Q: A single histidine in the target, pathogenesis-related protein 1 from rosids, meets three consecutive residues of this nanobody's CDR3 loop.

The target is: MRWDNKVAAYAQNYANQRKGDCRLVHSGGPYSENLAWSNGDLTGMAAVKLWVDERPKYNYNSNTCVGGECRHYTQVVWRNSVRLGCTRVKCNNNRGTFVICNYDPPGNVAGQRPY

The starting nanobody is: EVQLVESGGGLVQPGGSLRLSCAASGRISSDNPMAWYRQAPGKGRELVAGITYGGETNYADSVKGRFTISRDNAKNTLYLQMNSLRPEDTAVYYCVAGGVALLDSDGRLRLVDPYWGQGTLVTVSS

Folding the sequences together gives this model.
């Protein structure tokens, strides 16, 4: 998976739209999307770490999440998602920090495994 | 210090309704994402419904169309309206609040290192 400027520009444009309300809402575009929000400061690296920390919840044999959510992790490691773009914005009026990563082709396809 | 106190649990027949409430204190307010989790006997805790800062809601597939999460910011209270209750809804229901929320590509909400209430028991018995 490599950084892609088109995917990153998409993520940046959407994050800029969210600056006003900081709402944790998917963009509805052509990419898979991981979002994070914090009422304080959240770095992009910290957001990715939170997503990846779901790894112990993923059961490969059953292709299910056990003991909690795991689909941020499965998207991060999705083998067929080869393009990545992310951005982080601090929202207006101290409404927090919004982090978005988009993945192309989309991952987390029903019935498929991430690797 | 954050405190979350659940109420409204009890015994109800299948098909019945209950409304759970969660009184929040210690600066838990409209800016905190909140959720209801439940734990059935012998099972792990699972997300039932969540509500984010902007009012976006998320529901487990097993409760969609039957349960409604809402919050009253003036009263600092989270609600769960549970309709068409089934025996498999029997669980301890927990109110949960956090300062970090994640949303995955499938629309599933996760709160990070949340504060937990003590729980309220819901029993659905025929």
């Amino acid at each position: 998976m490599r950084w892609d400027n088109k995917v990153a520009a998409y993520a940046q444009n959407y994050a800029n739209q969210r600056k006003g309300d900081c709402r944790l809402v998917h963009s509805g575009g052509p990419y898979s999307e991981n979002l994070a929000w914090s009422n304080g400061d959240l770095t992009g690296m910290a957001a990715v770490k939170l997503w990846v920390d779901e790894r112990p919840k993923y059961n490969y044999n059953s292709n299910t999440c056990v003991g909690g959510e795991c689909r941020h992790y499965t998207q991060v490691v999705w083998r067929n998602s080869v393009r990545l773009g992310c951005t982080r914005v601090k929202c207006n009026n101290n409404r927090g920090t919004f982090v978005i990563c988009n993945y192309d082709p989309p991952g987390n396809v029903a019935g498929q495994r991430p690797y | 210090e954050v405190q979350l106190v659940e109420s409204g649990g009890g015994l109800v027949q299948p098909g019945g309704s209950l409304r759970l409430s969660c009184a929040a204190s210690g600066r838990i307010s409209s800016d905190n994402p909140m959720a209801w989790y439940r734990q059935a006997p012998g099972k792990g805790r699972e997300l039932v419904a969540g509500i984010t800062y902007g009012g976006e809601t998320n529901y487990a597939d097993s409760v969609k169309g039957r349960f409604t999460i809402s919050r009253d910011n003036a009263k600092n209270t989270l609600y769960l309206q549970m309709n068409s209750l089934r025996p498999e809804d029997t669980a301890v229901y927990y109110c949960v609040a956090g300062g970090v929320a994640l949303l995955d590509s499938d629309g599933r909400l996760r709160l990070v290192d949340p504060y937990w209430g003590q729980g309220t028991l819901v029993t659905v018995s025929s």

How are its variants compared?

A: Both the structures and the changes in binding come from computer prediction, with nothing measured at the bench. Each step alters the best design so far and is ranked against it. Residues are numbered sequentially along each chain, without an antibody scheme.

Q: What does P33M in CDR1 do?

A: Predicted binding is about the same. Methionine rests against target Trp37 as proline does, while the pose shifts, trading some contacts for others. Pro33 stays.

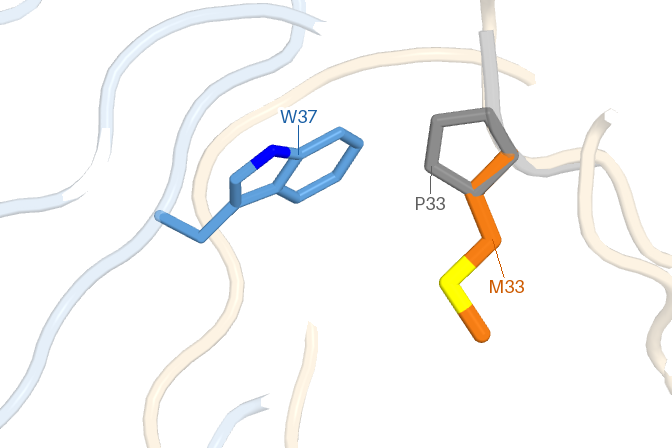
P33M beside target Trp37, with the old binder laid onto the new pose, the old side chain gray, the new one orange and the target blue. In every panel, a dashed line is a polar contact in that particular model; the text follows the consensus of the predictions, so the two can differ.

Q: And D104R in CDR3?

A: It ranks worse. Binder Asp104 lies against target Arg71 and His72, the histidine you mention, and its backbone hydrogen-bonds to His26 and His72. The variant has no reliable pose, so repulsion from Arg71 is only a guess.

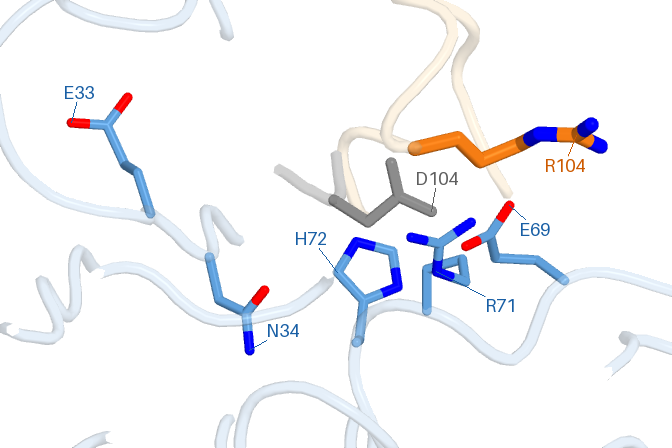
D104R with target Glu69, Arg71 and His72.

Q: What about D104T?

A: Predicted binding is stronger, and Thr104 is carried forward. It keeps aspartate's contacts and adds one with target Glu69, while binder Asp31 gains a salt bridge to target Arg95. A small neutral side chain plausibly suits a spot bordered by both charges.

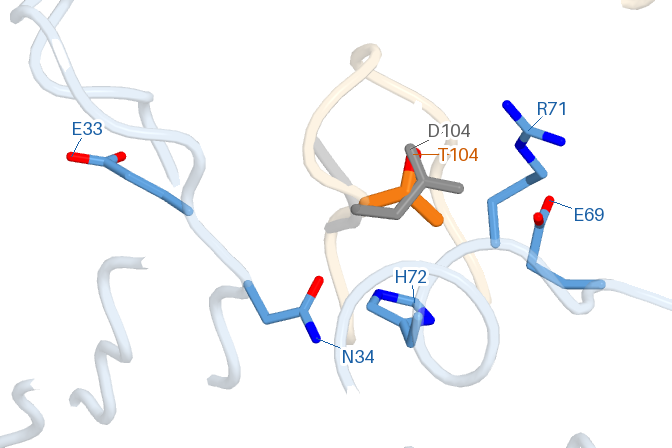
D104T among target Glu69, Arg71 and His72.

Q: Next door, how does L103I fare?

A: It is computed to be unfavorable. Isoleucine still touches target Leu24, His26 and Leu35, but loses leucine's backbone hydrogen bond with Leu35. Branching close to the backbone may disturb the pairing with that strand.

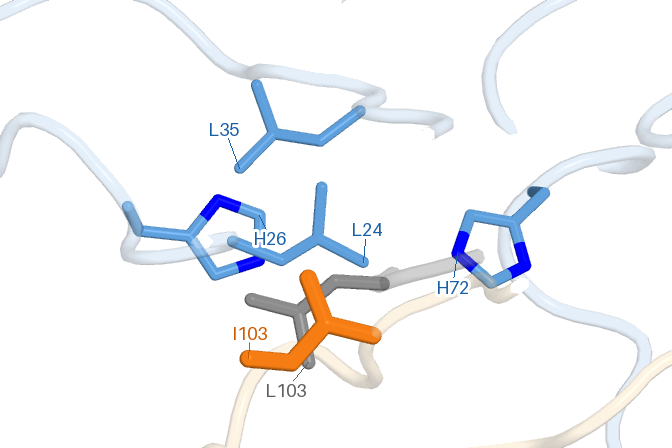
L103I with target Leu24, His26, Leu35 and His72.

Q: What happens with G54R in CDR2?

A: The design ranks worse. Glycine and arginine both only graze target Arg23, so the contacts leave this unexplained.

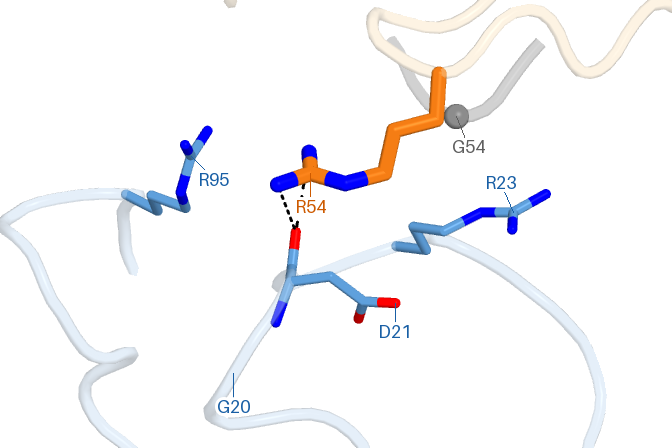
G54R near target Asp21, Arg23 and Arg95.

Q: And R108Y in CDR3?

A: Predicted binding is weaker. Binder Arg108 leans on target Glu69, which tyrosine hardly reaches, and binder Ser105 loses its hydrogen bonds to target Glu33 and Asn108. A positive charge near that glutamate may help seat the loop.

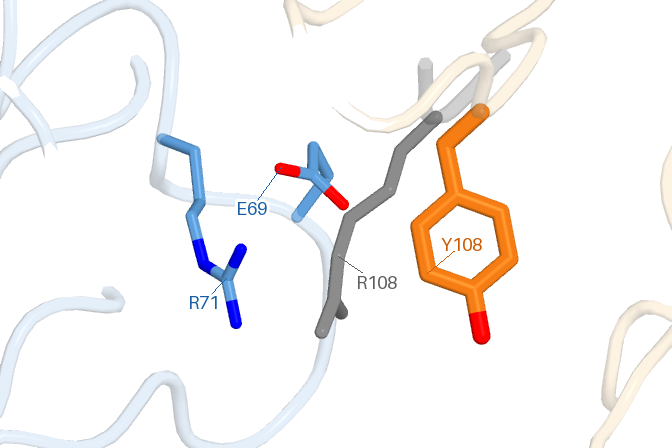
R108Y beside target Glu69 and Arg71.

Q: How about L102A?

A: By the model, this variant is far less likely to bind. Binder Leu102 nestles among target Ala36, Leu50, Trp51 and His72, and with alanine no dependable pose emerges. A methyl group probably cannot fill that largely hydrophobic pocket.

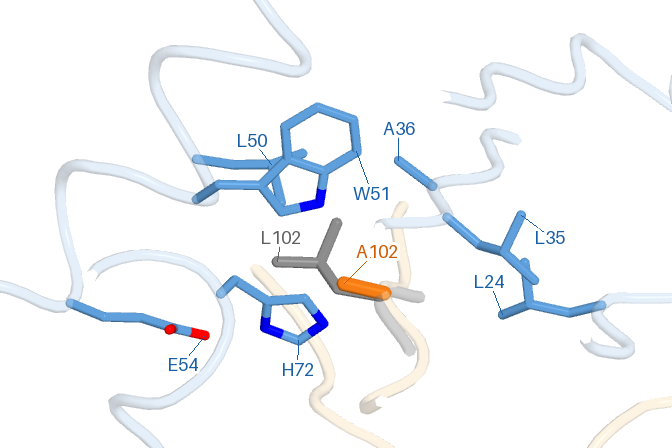
L102A among target Ala36, Leu50, Trp51 and His72.

Q: What does the pair P33M/V112W give?

A: It ranks far worse. Binder Pro33 and Val112 contact target Trp37 and Leu50 respectively, but the variant cannot be placed with confidence. Since P33M alone changes little in the starting design, tryptophan's bulk is the likelier cause, though no step tests it alone.

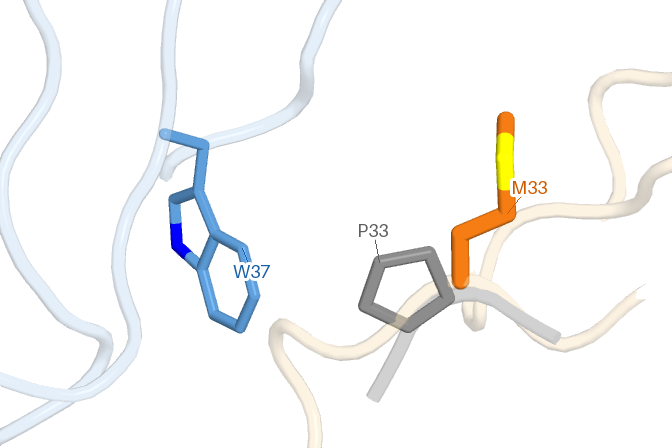
P33M beside target Trp37, with the variant laid onto the earlier design's pose.

Q: And E56L in CDR2?

A: The ranking hardly moves, so Glu56 stays. Glutamate lies against target Val25, whereas leucine only brushes Leu24 and Val25, suggesting that this contact contributes little.

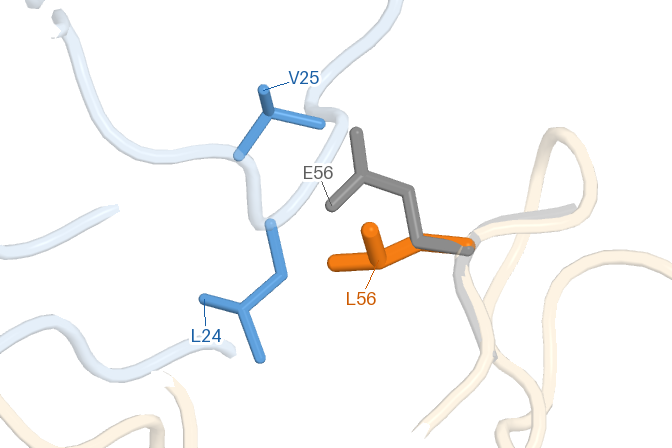
E56L near target Leu24 and Val25.

Q: What comes of G99H in CDR3?

A: It is computed to be favorable and joins the best design so far. Histidine keeps glycine's backbone hydrogen bond with target Asn39, and its side chain both touches and hydrogen-bonds to that residue, probably reinforcing the pairing. Binder Thr52 and Ser105 also gain contacts with target Leu24 and Ser32, respectively.

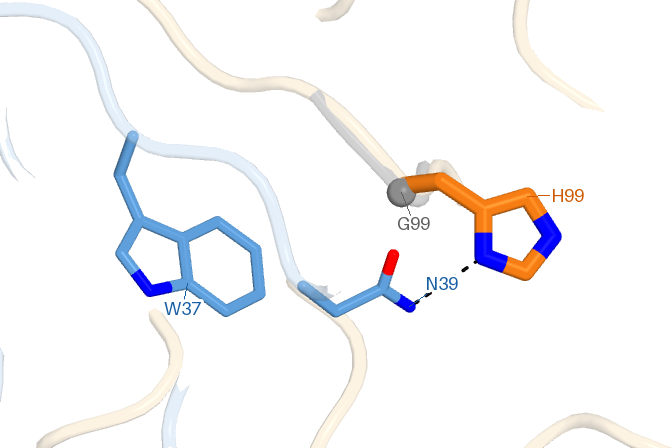
G99H with target Trp37 and Asn39.

Q: How does G107A/L109Y do?

A: Predicted binding is much weaker. Binder Gly107 and Leu109 skim target His26 and Leu24; afterward, alanine has no consistent contact and tyrosine just reaches Trp37. CDR2 loses contacts too, including Glu56's salt bridge to target Arg23. The loop may be reshaped, but neither replacement can be singled out.

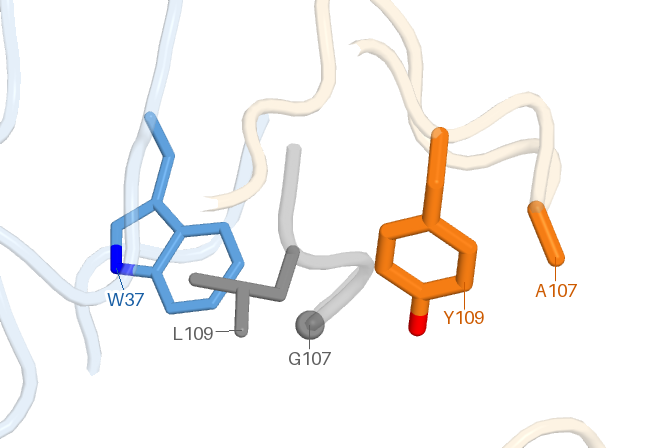
G107A/L109Y with target Trp37, the old binder laid onto the new pose.

Q: And S105K?

A: That ranks worse. Binder Ser105 touches target Ser32, pairs with the backbone of Glu33 and hydrogen-bonds to Asn108. Lysine exchanges these for a bond to Asn108's backbone and brings its charge near target Arg71. Both lost pairing and repulsion may contribute.

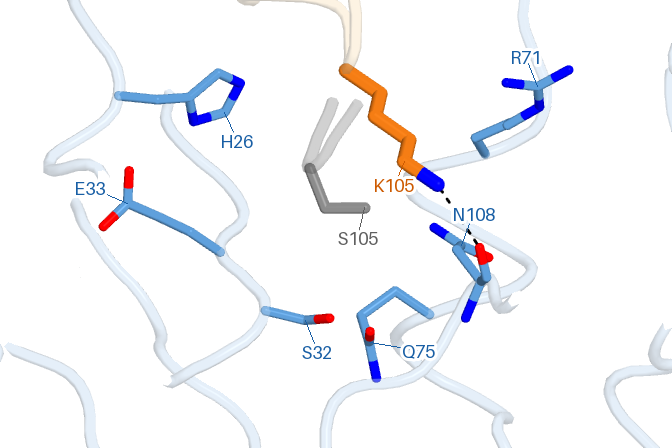
S105K among target Ser32, Glu33, Arg71 and Asn108.

Q: What about L103W?

A: The model makes it less likely to bind. Tryptophan retains leucine's backbone bonds but no longer packs against target Leu35. Despite some new contacts, binder Ser105 loses hold of target Ser32 and Asn108, so the large ring may displace its neighbors.

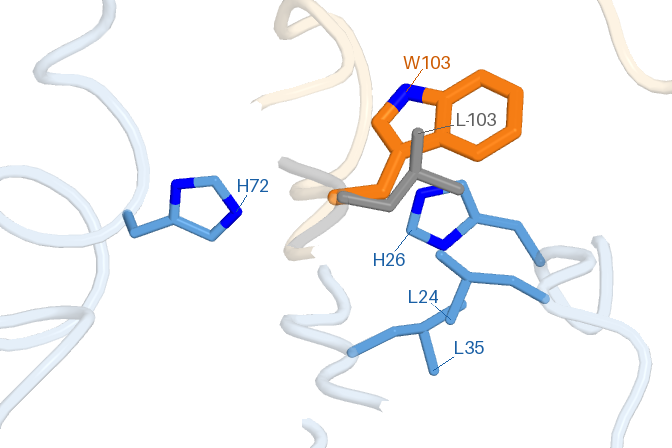
L103W with target Leu24, His26, Leu35 and His72.

Q: How does V100I/V112A compare?

A: It ranks better, and both replacements are kept. Binder Val100 touches target Ser38, while isoleucine also reaches Leu42 and Leu50. Ala112 preserves valine's contact with Leu50, and binder Asp106 gains a salt bridge to target Arg71, although binder Arg108 also approaches that like charge. Fuller hydrophobic packing is a plausible reason, but neither replacement is tested separately.

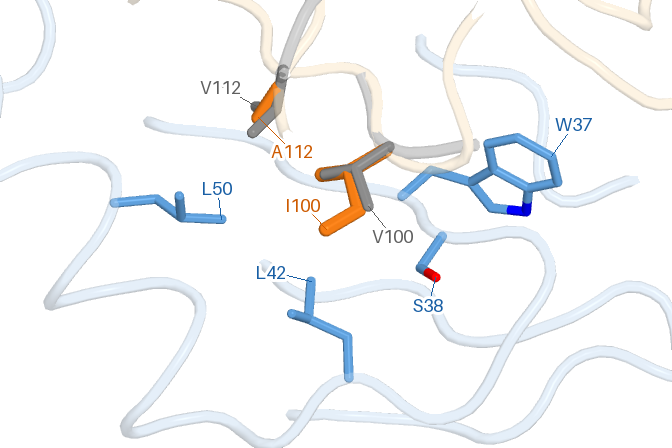
V100I/V112A with target Ser38, Leu42 and Leu50.

Q: What does S105L do?

A: It is computed to be strongly unfavorable. Leucine contacts target His26 and Ser32 but lacks serine's hydrogen bonds to Glu33 and Asn108, and the salt bridge to target Arg71 disappears. Taken with lysine, this suggests the position needs something small and polar.

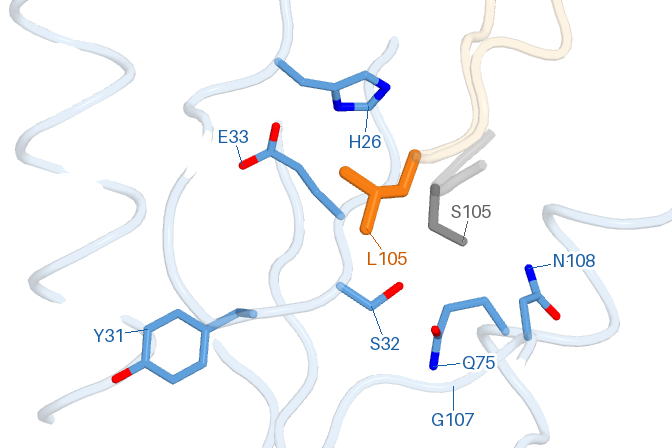
S105L among target His26, Ser32, Glu33 and Asn108.

Q: And I100Y?

A: Predicted binding is far weaker. Tyrosine meets target Ser38, Leu42 and Leu50 just as isoleucine does, yet binder Ala112 leaves Leu50, and binder Asp106 and Arg108 lose contacts with target Arg71. The ring may be too bulky for this patch.

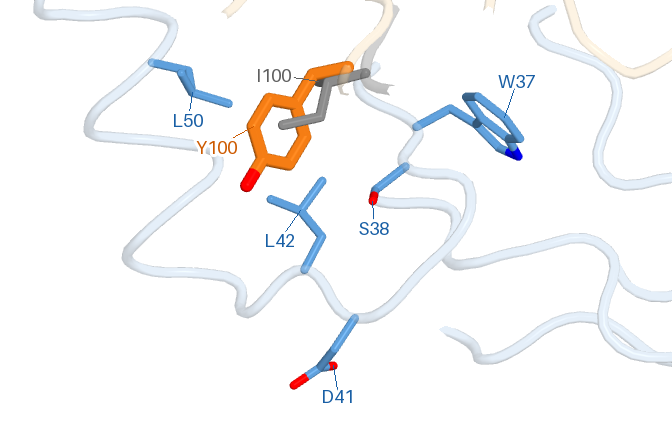
I100Y beside target Ser38, Leu42 and Leu50.

Q: What about I100L?

A: It ranks far worse. Leucine keeps target Ser38 and Leu50 but misses Leu42, and the salt bridge from binder Asp106 is again lost. Since leucine and isoleucine are the same size, shape appears to matter here.

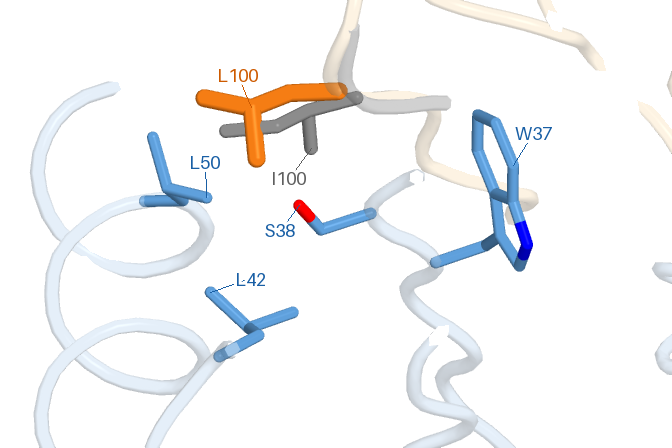
I100L beside target Ser38, Leu42 and Leu50.

Q: How does G98E in CDR3 fare?

A: Binding is much less likely, by the model. Either residue only grazes target Asn39, but binder Tyr53, Glu56 and Ala112 lose their respective contacts with target Trp37, Val25 and Leu50. The local contacts do not explain it; glycine may allow a loop shape that glutamate cannot.

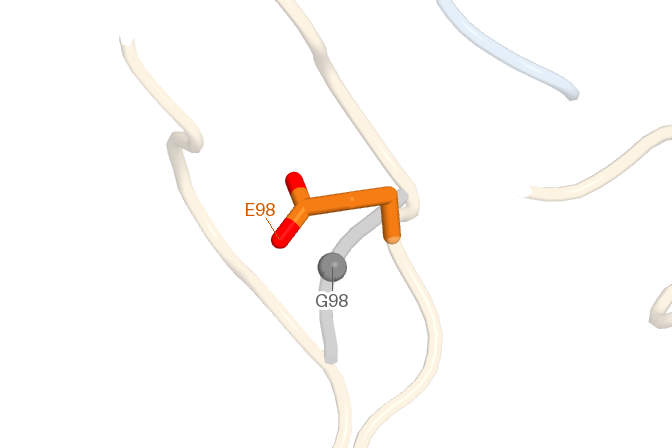
G98E, with no target residue close enough to be drawn.

Q: Which design ranks highest overall?

A: The one carrying G99H/V100I/D104T/V112A, which ranks far better than the start and has a confidently predicted interface.

Its sequence is: EVQLVESGGGLVQPGGSLRLSCAASGRISSDNPMAWYRQAPGKGRELVAGITYGGETNYADSVKGRFTISRDNAKNTLYLQMNSLRPEDTAVYYCVAGHIALLTSDGRLRLADPYWGQGTLVTVSS

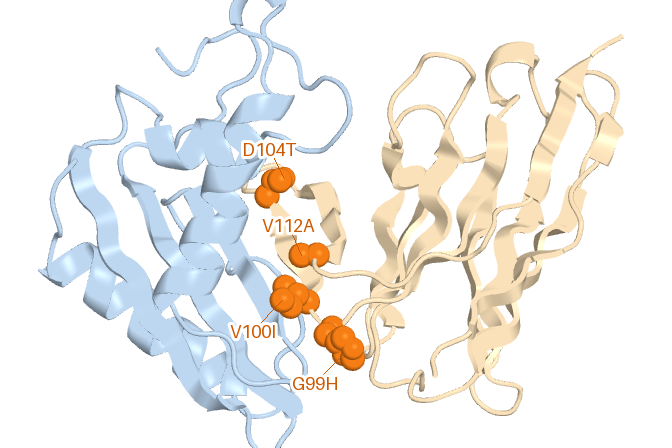
The whole final complex, target pale blue and binder pale orange, with side chains that differ from the start as orange spheres.

Q: So what does this target want from a binder?

A: The predictions favor a CDR3 whose backbone runs along the target, with binder positions 99, 101, 103 and 105 bonding to target Asn39, Trp37, Leu35 and Glu33. They favor closely fitted aliphatic side chains on that stretch: Ile100 against target Leu42 and Leu50, Leu102 in the pocket by target Trp51 and His72, and Leu103 against target Leu24 and Leu35.

Around these, the preferred binder residues are polar: His99 for target Asn39, a small neutral Thr104 by target Glu69 and Arg71, and Ser105 for target Asn108. Salt bridges complete the modelled interface, from binder Glu56, Asp106, Arg108 and Arg110 to target Arg23, Arg71, Glu69 and Glu54, respectively.

In the binder, the predictions argue against shrinking Leu102, reshaping Ile100 or Leu103, enlarging Ser105, putting a positive charge at 104 or 105, or exchanging Arg108 for tyrosine. They also disfavor long charged residues in place of Gly54 or Gly98 and, less certainly because the replacements come in pairs, added bulk at 107, 109 and 112.